Antibody variants against a fibronectin type III domain-containing protein

The target is a fibronectin type III domain-containing protein from Micrococcales: MTTHTPRTVTSVLAEVGTDSVTITWGLGEPVDVGDVEFFGYGIYYYDPTGNGGKRLGVRFGDAITAWVFDNASATQANYEASSVTATKDAVTVHFHDASLGLDAVGTIAAYAHVNGHDTQAELPVTLLH

The starting antibody Fv, numbered sequentially along each chain: VH: QVQLQQSGPRLVRPSQTLSLTCAISGDSISTSPRAWNWIRQSPSRGLEWLGYTTVQGEMINDYAVSVKSRITVNPDTSRNQFTLQLNSVTPEDTALYYCARTGKGNALDYWGQGTLVTVSS VL: QSALTQPASVSGSPGQSITISCTGTSSNIGRFNDVSWYQQHPDKAPKVLLYYVNKRPSGVSSRFSGSKSGNTASLTISGLQAEDQADYHCSSSTAKGLAVFGGGTKLTVL

Structure prediction before any mutation:
Amino acid sequence: MTTHTPRTVTSVLAEVGTDSVTITWGLGEPVDVGDVEFFGYGIYYYDPTGNGGKRLGVRFGDAITAWVFDNASATQANYEASSVTATKDAVTVHFHDASLGLDAVGTIAAYAHVNGHDTQAELPVTLLH
Amino acid sequence: QVQLQQSGPRLVRPSQTLSLTCAISGDSISTSPRAWNWIRQSPSRGLEWLGYTTVQGEMINDYAVSVKSRITVNPDTSRNQFTLQLNSVTPEDTALYYCARTGKGNALDYWGQGTLVTVSS
Amino acid sequence: QSALTQPASVSGSPGQSITISCTGTSSNIGRFNDVSWYQQHPDKAPKVLLYYVNKRPSGVSSRFSGSKSGNTASLTISGLQAEDQADYHCSSSTAKGLAVFGGGTKLTVL
């Protein structure tokens, strides 16, 4: 099963660089649930016109996987665990791909889940360019 | 051309597990970056998206609230198909079940033929 | 009770144009352009007519067009034909790319 414990999200920061994006979910108290097979933290976002919708996040299960899903193309790309730094206080993902569309955002929000069921939704995200 | 062919039982008793299979031709679940969905349709609820799977990162993390922890959607790459398992069914799970592929714009671009499942004693 | 509101039925005569509305909220249609429309003939699976509000897949007639304003998406069928008699469903993404559907609209061609 997983070696990490799901925790509440207290803050979300997206740092948009020229060649990469770094997302940090700040963590708080453990989530008191039953058996945990997997859990994760995510962000969804759209451009200012409501197009270009994407989701990204990190999943903790048998392995740790960071991922990006592009609604426009209906495709998912997975990233290796080396892109993820996880402590009890924060989870940070470094996406070494350019922009991911986060350089021009209209709608953005974060969420957390356990076993595919949201424990938090519509969380604010701070964008730094 | 992509085609989705469904199979599975049409009658299930309450408290049993409903299992359906969707066979894919014209696309490969093992190499396709697409998502593969189950939807159901009933007169009282209309179309209802239930859940999906992908091969690459199989746990895009959502299932419909109505089926919560009772549902599992799994790929079967060796047979180029995916499955729906719905545990502990009740008569409220009586519906026409469809499988479908996610296409551009999050639209469901290919659908199976549908399987009417009745849950009754 | 559907997440998106459609009229239960609409009707038109051959050659006319008709419009089917699909009203959601600022949490779906008002927020995202992942809006799709499906045609469903009796005893058949739905078939996608439009995606991304107004894009037609290959093989879909240009008589089908779409638009969106605020929280409402619209499907317009011009040059109405007898074979257009069917159920029509709208769909929108929600926050995490999941689909929600309208209750469906029965189109009768008189």

All structures and effects on binding described here are computed predictions, not laboratory measurements.

1. Problem: Could lysine in place of VH Ile60, alanine in place of VH Gly105 and arginine in place of VL Lys96 cost the binder some of its grip? Solution: No, the predicted grip tightens greatly. The starting antibody has no reliable placement on the target. Now VH Lys60 (CDR-H2) rests on target Tyr111 and His113, VL Arg96 (CDR-L3) meets target Glu122, and both form salt bridges with target Asp118. VH Ala105 (CDR-H3) shares a backbone hydrogen bond with target Asn71. Charge pairing plausibly helps, but no single replacement can take the credit. This mutant becomes the current lead.

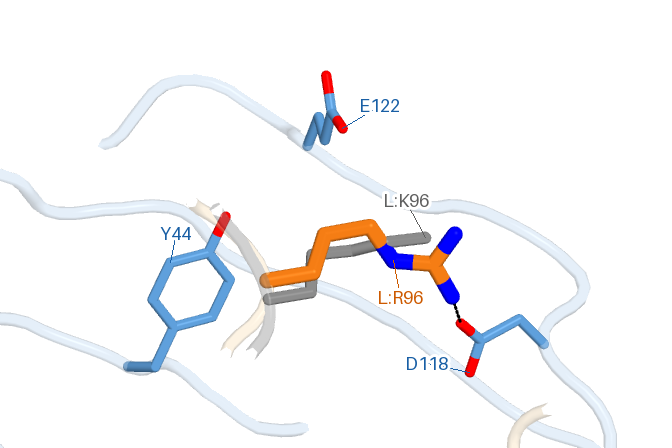
Arginine (orange) in place of VL Lys96 (grey, from the overlaid starting binder), with target Tyr44, Asp118 and Glu122 in blue. The close-ups each come from a single predicted structure, whose polar contacts are dashed; the text goes by what most predictions agree on, which may be fewer bonds.

2. Problem: Is binding diminished in the mutant with isoleucine in place of VL Ala95? Solution: Yes, predicted binding is sharply diminished. This CDR-L3 alanine only grazes target Tyr44, yet with isoleucine the complex cannot be modelled reliably. Branching close to the backbone may fit this loop poorly. Alanine stays.

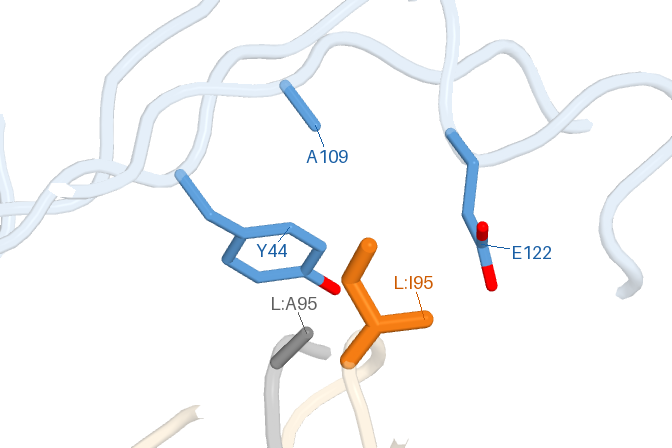
Isoleucine in place of VL Ala95, with target Tyr44, Ala109 and Glu122.

3. Problem: Is asparagine in place of VL Arg31 likely to be harmful to binding? Solution: Yes, it is predicted to be very harmful. In CDR-L1, arginine lies against target Thr107, whereas the mutant finds no convincing placement. Asparagine may be too short to reach, although that contact alone hardly explains so large a loss. Arginine is kept.

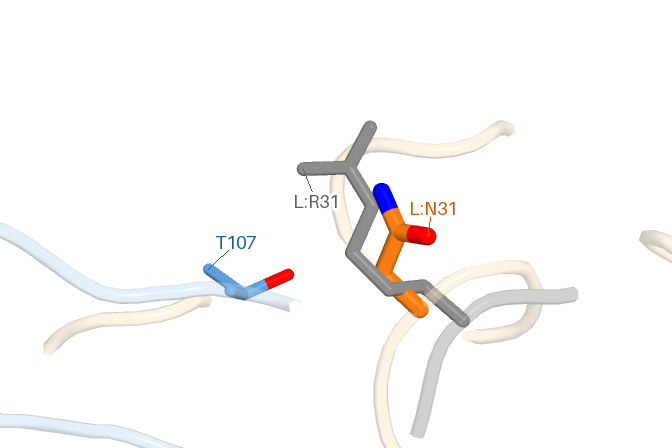
Asparagine in place of VL Arg31, with target Thr107.

4. Problem: Do tryptophan in place of VL Phe32, leucine in place of VL Asn33 and tryptophan in place of VL Ala95 together favour or disfavour binding? Solution: They do neither appreciably, by prediction. In CDR-L1, position 32 still meets target Tyr46 and Thr107, and position 33 still meets target Gly50. VL Trp95 spreads over target Ala109, Tyr111, Ala121 and Glu122, while VL Arg96 trades target Glu122 for Tyr111. The added contact brings no net gain, though it suggests that size alone is not isoleucine's difficulty at position 95. None of these replacements is kept.

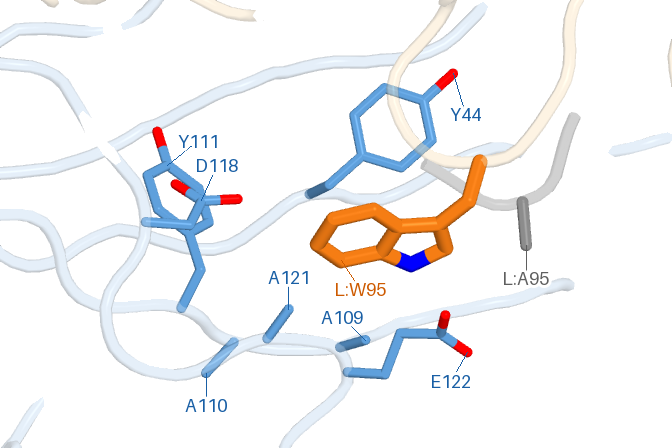
Tryptophan in place of VL Ala95, with target residues including Tyr44, Ala109, Tyr111, Ala121 and Glu122.

5. Problem: Could phenylalanine in place of VL Arg96 cost the binder some of its grip? Solution: Yes, the modelled grip loosens greatly. Arginine pairs with target Asp118 and touches Glu122; with phenylalanine, no dependable complex emerges. An uncharged ring cannot form the salt bridge, which probably contributes. The current lead stands.

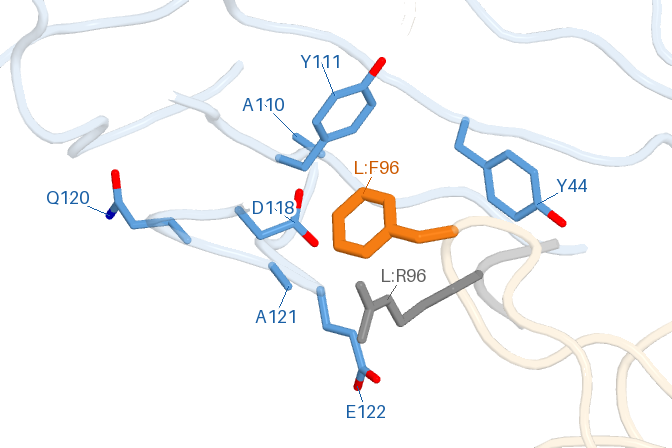
Phenylalanine in place of VL Arg96, with target residues including Tyr44, Tyr111, Asp118 and Glu122.

6. Problem: Is binding diminished with tryptophan in place of VH Glu58? Solution: Yes, computed binding is greatly diminished. This CDR-H2 glutamate nestles against target Trp67 and Tyr111 and hydrogen-bonds to the latter. The mutant's placement is uncertain, perhaps because the bulky indole crowds those rings and cannot accept a hydrogen bond as a carboxylate does. Glutamate stays.

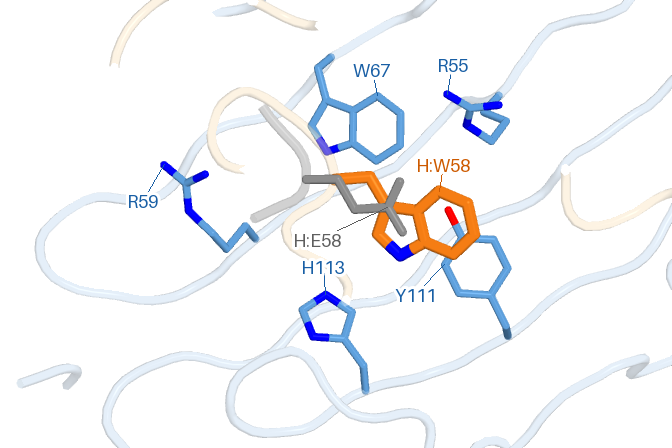
Tryptophan in place of VH Glu58, overlaid on the current lead's complex, with target Arg55, Arg59, Trp67, Tyr111 and His113.

7. Problem: Is histidine in place of VL Arg96 likely to harm binding? Solution: Yes, severe harm is predicted, and the antibody loses its well-defined position. Histidine is shorter than arginine and mostly uncharged at neutral pH, so, like phenylalanine, it is probably a poor partner for target Asp118. Arginine remains.

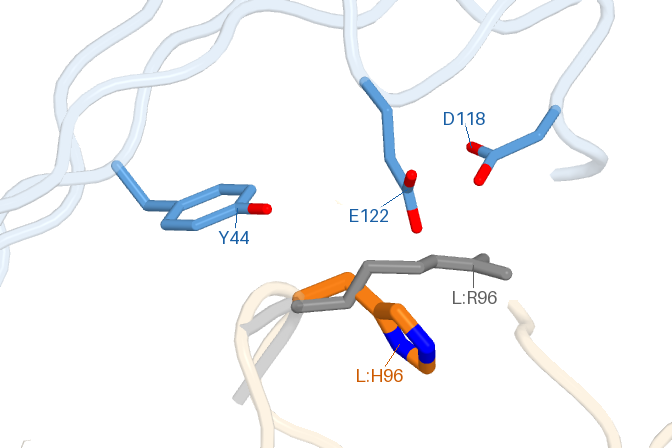
Histidine in place of VL Arg96, overlaid on the current lead's complex, with target Tyr44, Asp118 and Glu122.

8. Problem: Does serine in place of VH Gln56 favour or disfavour binding? Solution: It strongly disfavours predicted binding. This CDR-H2 glutamine only brushes target Arg59, Gln76 and Asn78, yet the serine mutant cannot be placed with confidence. Serine has less reach, but such faint contacts do not explain the size of the effect. The replacement is dropped.

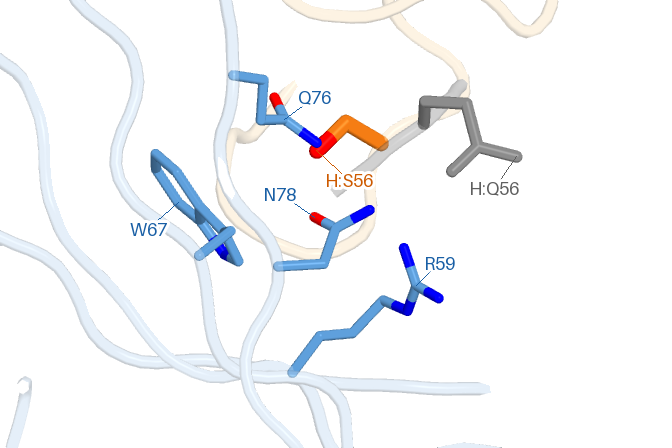
Serine in place of VH Gln56, overlaid on the current lead's complex, with target Arg59, Trp67, Gln76 and Asn78.

9. Problem: Could phenylalanine in place of VH Gly103 cost the binder some of its grip? Solution: Yes, the predicted grip is far looser. The CDR-H3 glycine lightly touches target Asn71 and Ala74, and the mutant gives no trustworthy arrangement. The loop may lack room for a ring, or need a backbone shape that glycine adopts easily. Glycine stays.

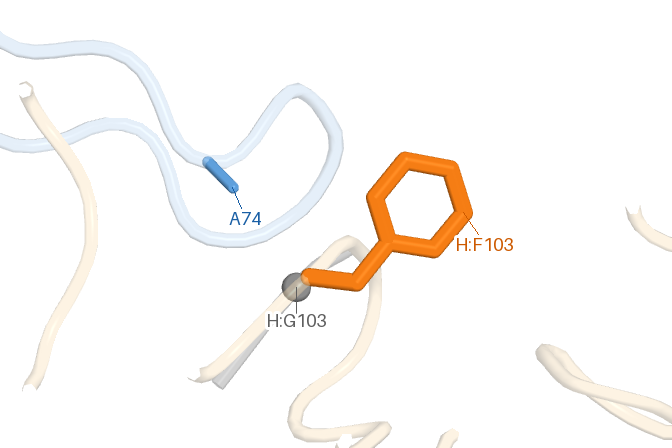
Phenylalanine in place of VH Gly103, with target Ala74.

10. Problem: Is binding diminished with asparagine in place of VH Lys60? Solution: Yes, it is expected to fall steeply, and the modelled complex becomes unreliable. Lysine lays its long chain against target Tyr111 and His113 and offers its charge to Asp118. Short, neutral asparagine probably fills neither role. Lysine is retained.

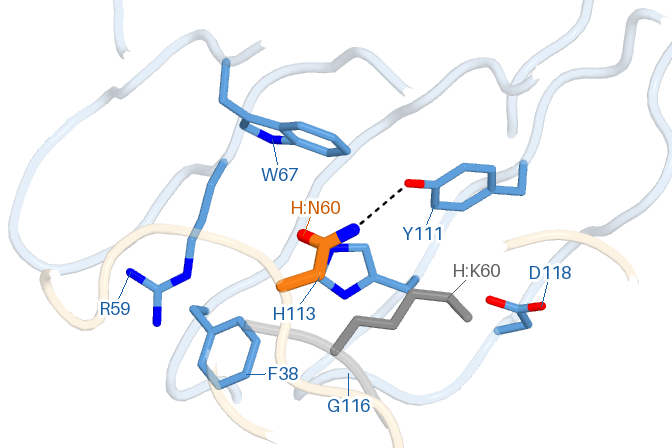
Asparagine in place of VH Lys60, with target residues including Tyr111, His113, Gly116 and Asp118.

11. Problem: Is tyrosine in place of VH Gln56 likely to be harmful to binding? Solution: No, it is predicted to be beneficial. Where glutamine skims the surface, tyrosine settles against target Gln76 and Asn78, with a backbone hydrogen bond to the first and a further hydrogen bond to the second. This fuller fit seems to outweigh the lost packing of VL Arg31 on target Thr107 and of VL Arg96 on target Glu122. The mutant becomes the current lead.

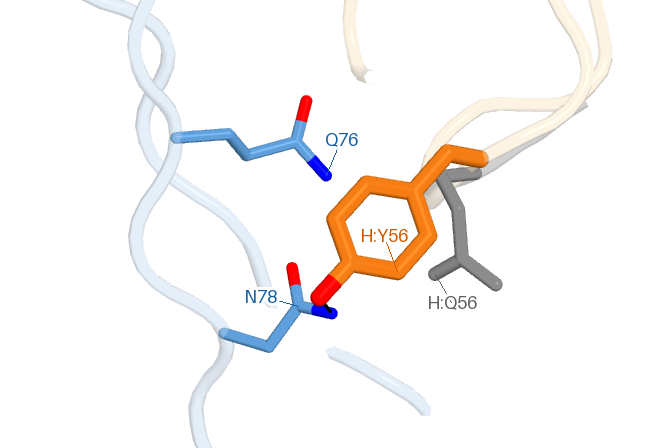
Tyrosine in place of VH Gln56, with target Gln76 and Asn78.

12. Problem: Do phenylalanine in place of VH Tyr56, tyrosine in place of VH Gly57 and lysine in place of VL Arg96 favour or disfavour binding? Solution: Together they disfavour it in the model. VH Phe56 still lies against target Gln76 but loses the hydrogen bonds and the contact with Asn78. VH Tyr57 exchanges glycine's backbone bond to target Arg59 for packing against Trp67, Phe69 and Gln76. VL Lys96 makes a backbone bond to target Arg55, giving up the Asp118 salt bridge and contacts with Tyr44 and Tyr111. VH Pro33 and Arg34 also lose their packing on target Gln76 and Ala74, respectively. The lost polar bonds may be responsible, but the replacements cannot be judged separately. None is kept.

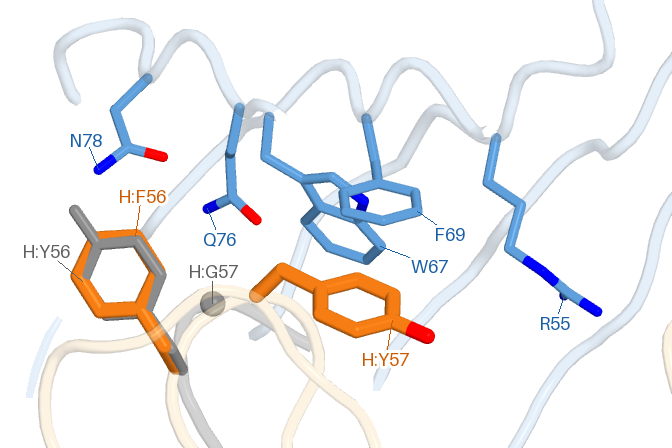
Phenylalanine in place of VH Tyr56 and tyrosine in place of VH Gly57, with target Arg55, Trp67, Phe69, Gln76 and Asn78.

13. Problem: Could tyrosine in place of VL Asp34 cost the binder some of its grip? Solution: No, the computed grip tightens. The CDR-L1 aspartate touches target Tyr46 and hydrogen-bonds to it and to Asn71. Tyrosine covers target Tyr46, Gly52 and Asn71, bonding to Asn71 and the backbone of Gly53. Nearby, VL Asn33 gives up its bonds to target Gly50 and Asn51 for a backbone bond to Tyr46, and VL Tyr52 meets target Gly52. A hydroxyl-tipped ring plausibly suits this glycine-rich stretch, where the backbone is accessible. This mutant becomes the current lead.

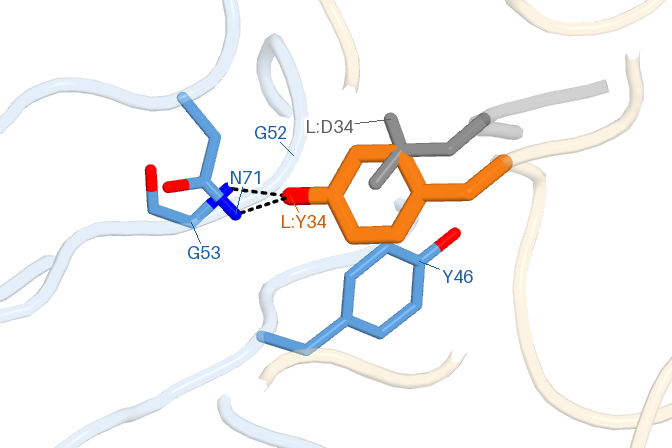
Tyrosine in place of VL Asp34, with target Tyr46, Gly52, Gly53 and Asn71.

14. Problem: Is binding diminished with leucine in place of VH Ala105? Solution: No, predicted binding is about the same. Leucine preserves the backbone pairing with target Asn71, adds another hydrogen bond there and leans on Asn71 and Ala72. VH Tyr56 gains packing on target Gln76, while VL Tyr34 loses it on target Gly52. These shifts may cancel, or the backbone bond may be what matters most. Alanine stays.

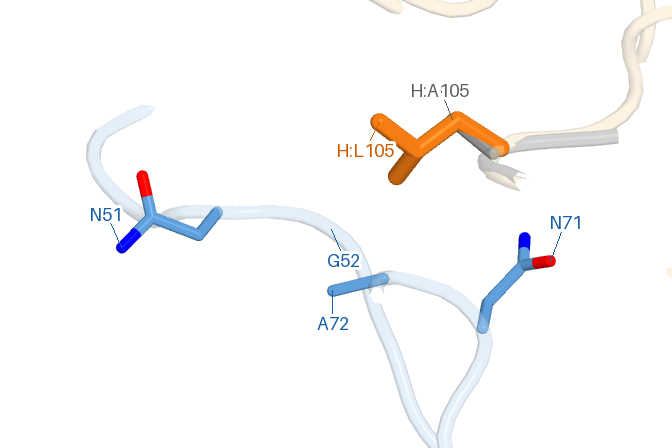
Leucine in place of VH Ala105, with target Asn51, Gly52, Asn71 and Ala72.

15. Problem: Is lysine in place of VL Arg31 likely to be harmful to binding? Solution: No, it is predicted to be roughly neutral. Arginine hydrogen-bonds to target Thr107, whereas lysine only grazes target Tyr46 and Thr107. Set beside the asparagine mutant, this suggests that length or positive charge matters more than that bond. Arginine is kept.

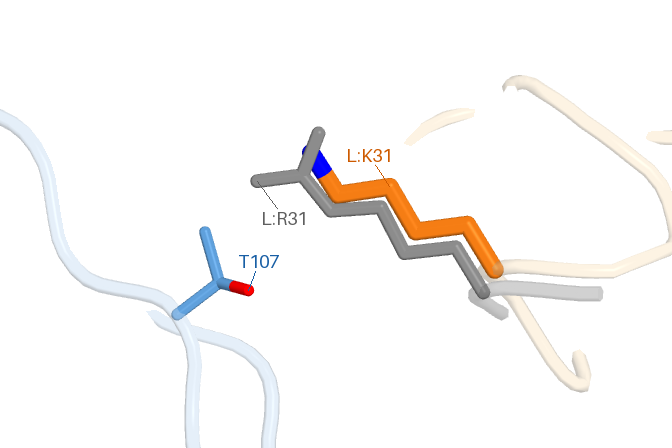
Lysine in place of VL Arg31, with target Thr107.

The best design overall is mutant 13, which carries VH Tyr56, Lys60 and Ala105 with VL Tyr34 and Arg96. It is predicted to bind far better than the start, through a confidently modelled interface.

Its sequence: VH: QVQLQQSGPRLVRPSQTLSLTCAISGDSISTSPRAWNWIRQSPSRGLEWLGYTTVYGEMKNDYAVSVKSRITVNPDTSRNQFTLQLNSVTPEDTALYYCARTGKANALDYWGQGTLVTVSS VL: QSALTQPASVSGSPGQSITISCTGTSSNIGRFNYVSWYQQHPDKAPKVLLYYVNKRPSGVSSRFSGSKSGNTASLTISGLQAEDQADYHCSSSTARGLAVFGGGTKLTVL

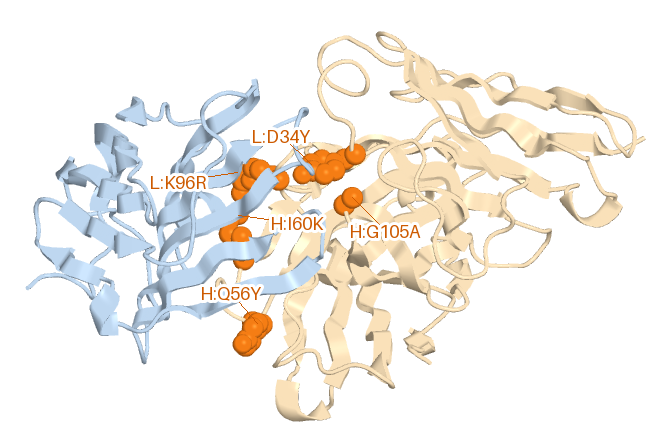
The whole final complex, with the target pale blue, the binder pale orange and the side chains that differ from the start as orange spheres.

The predictions favour long, positive side chains around target Asp118, specifically lysine at VH 60 and arginine at VL 96, with glutamate at VH 58 against target Trp67 and Tyr111. They also favour tyrosines that combine packing with hydrogen bonding: at VH 56 beside target Gln76 and Asn78, and at VL 34 beside target Tyr46, Gly53 and Asn71. VL 31 accepts arginine or lysine, and VH 105 makes its backbone bond with either alanine or leucine.

They argue against neutral rings at VL 96, short polar residues at VH 56, VH 60 or VL 31, bulky aromatics at VH 58 or VH 103, and isoleucine at VL 95. Against this target, a lightly touching residue is not necessarily free to change, and extra contact does not necessarily improve predicted binding.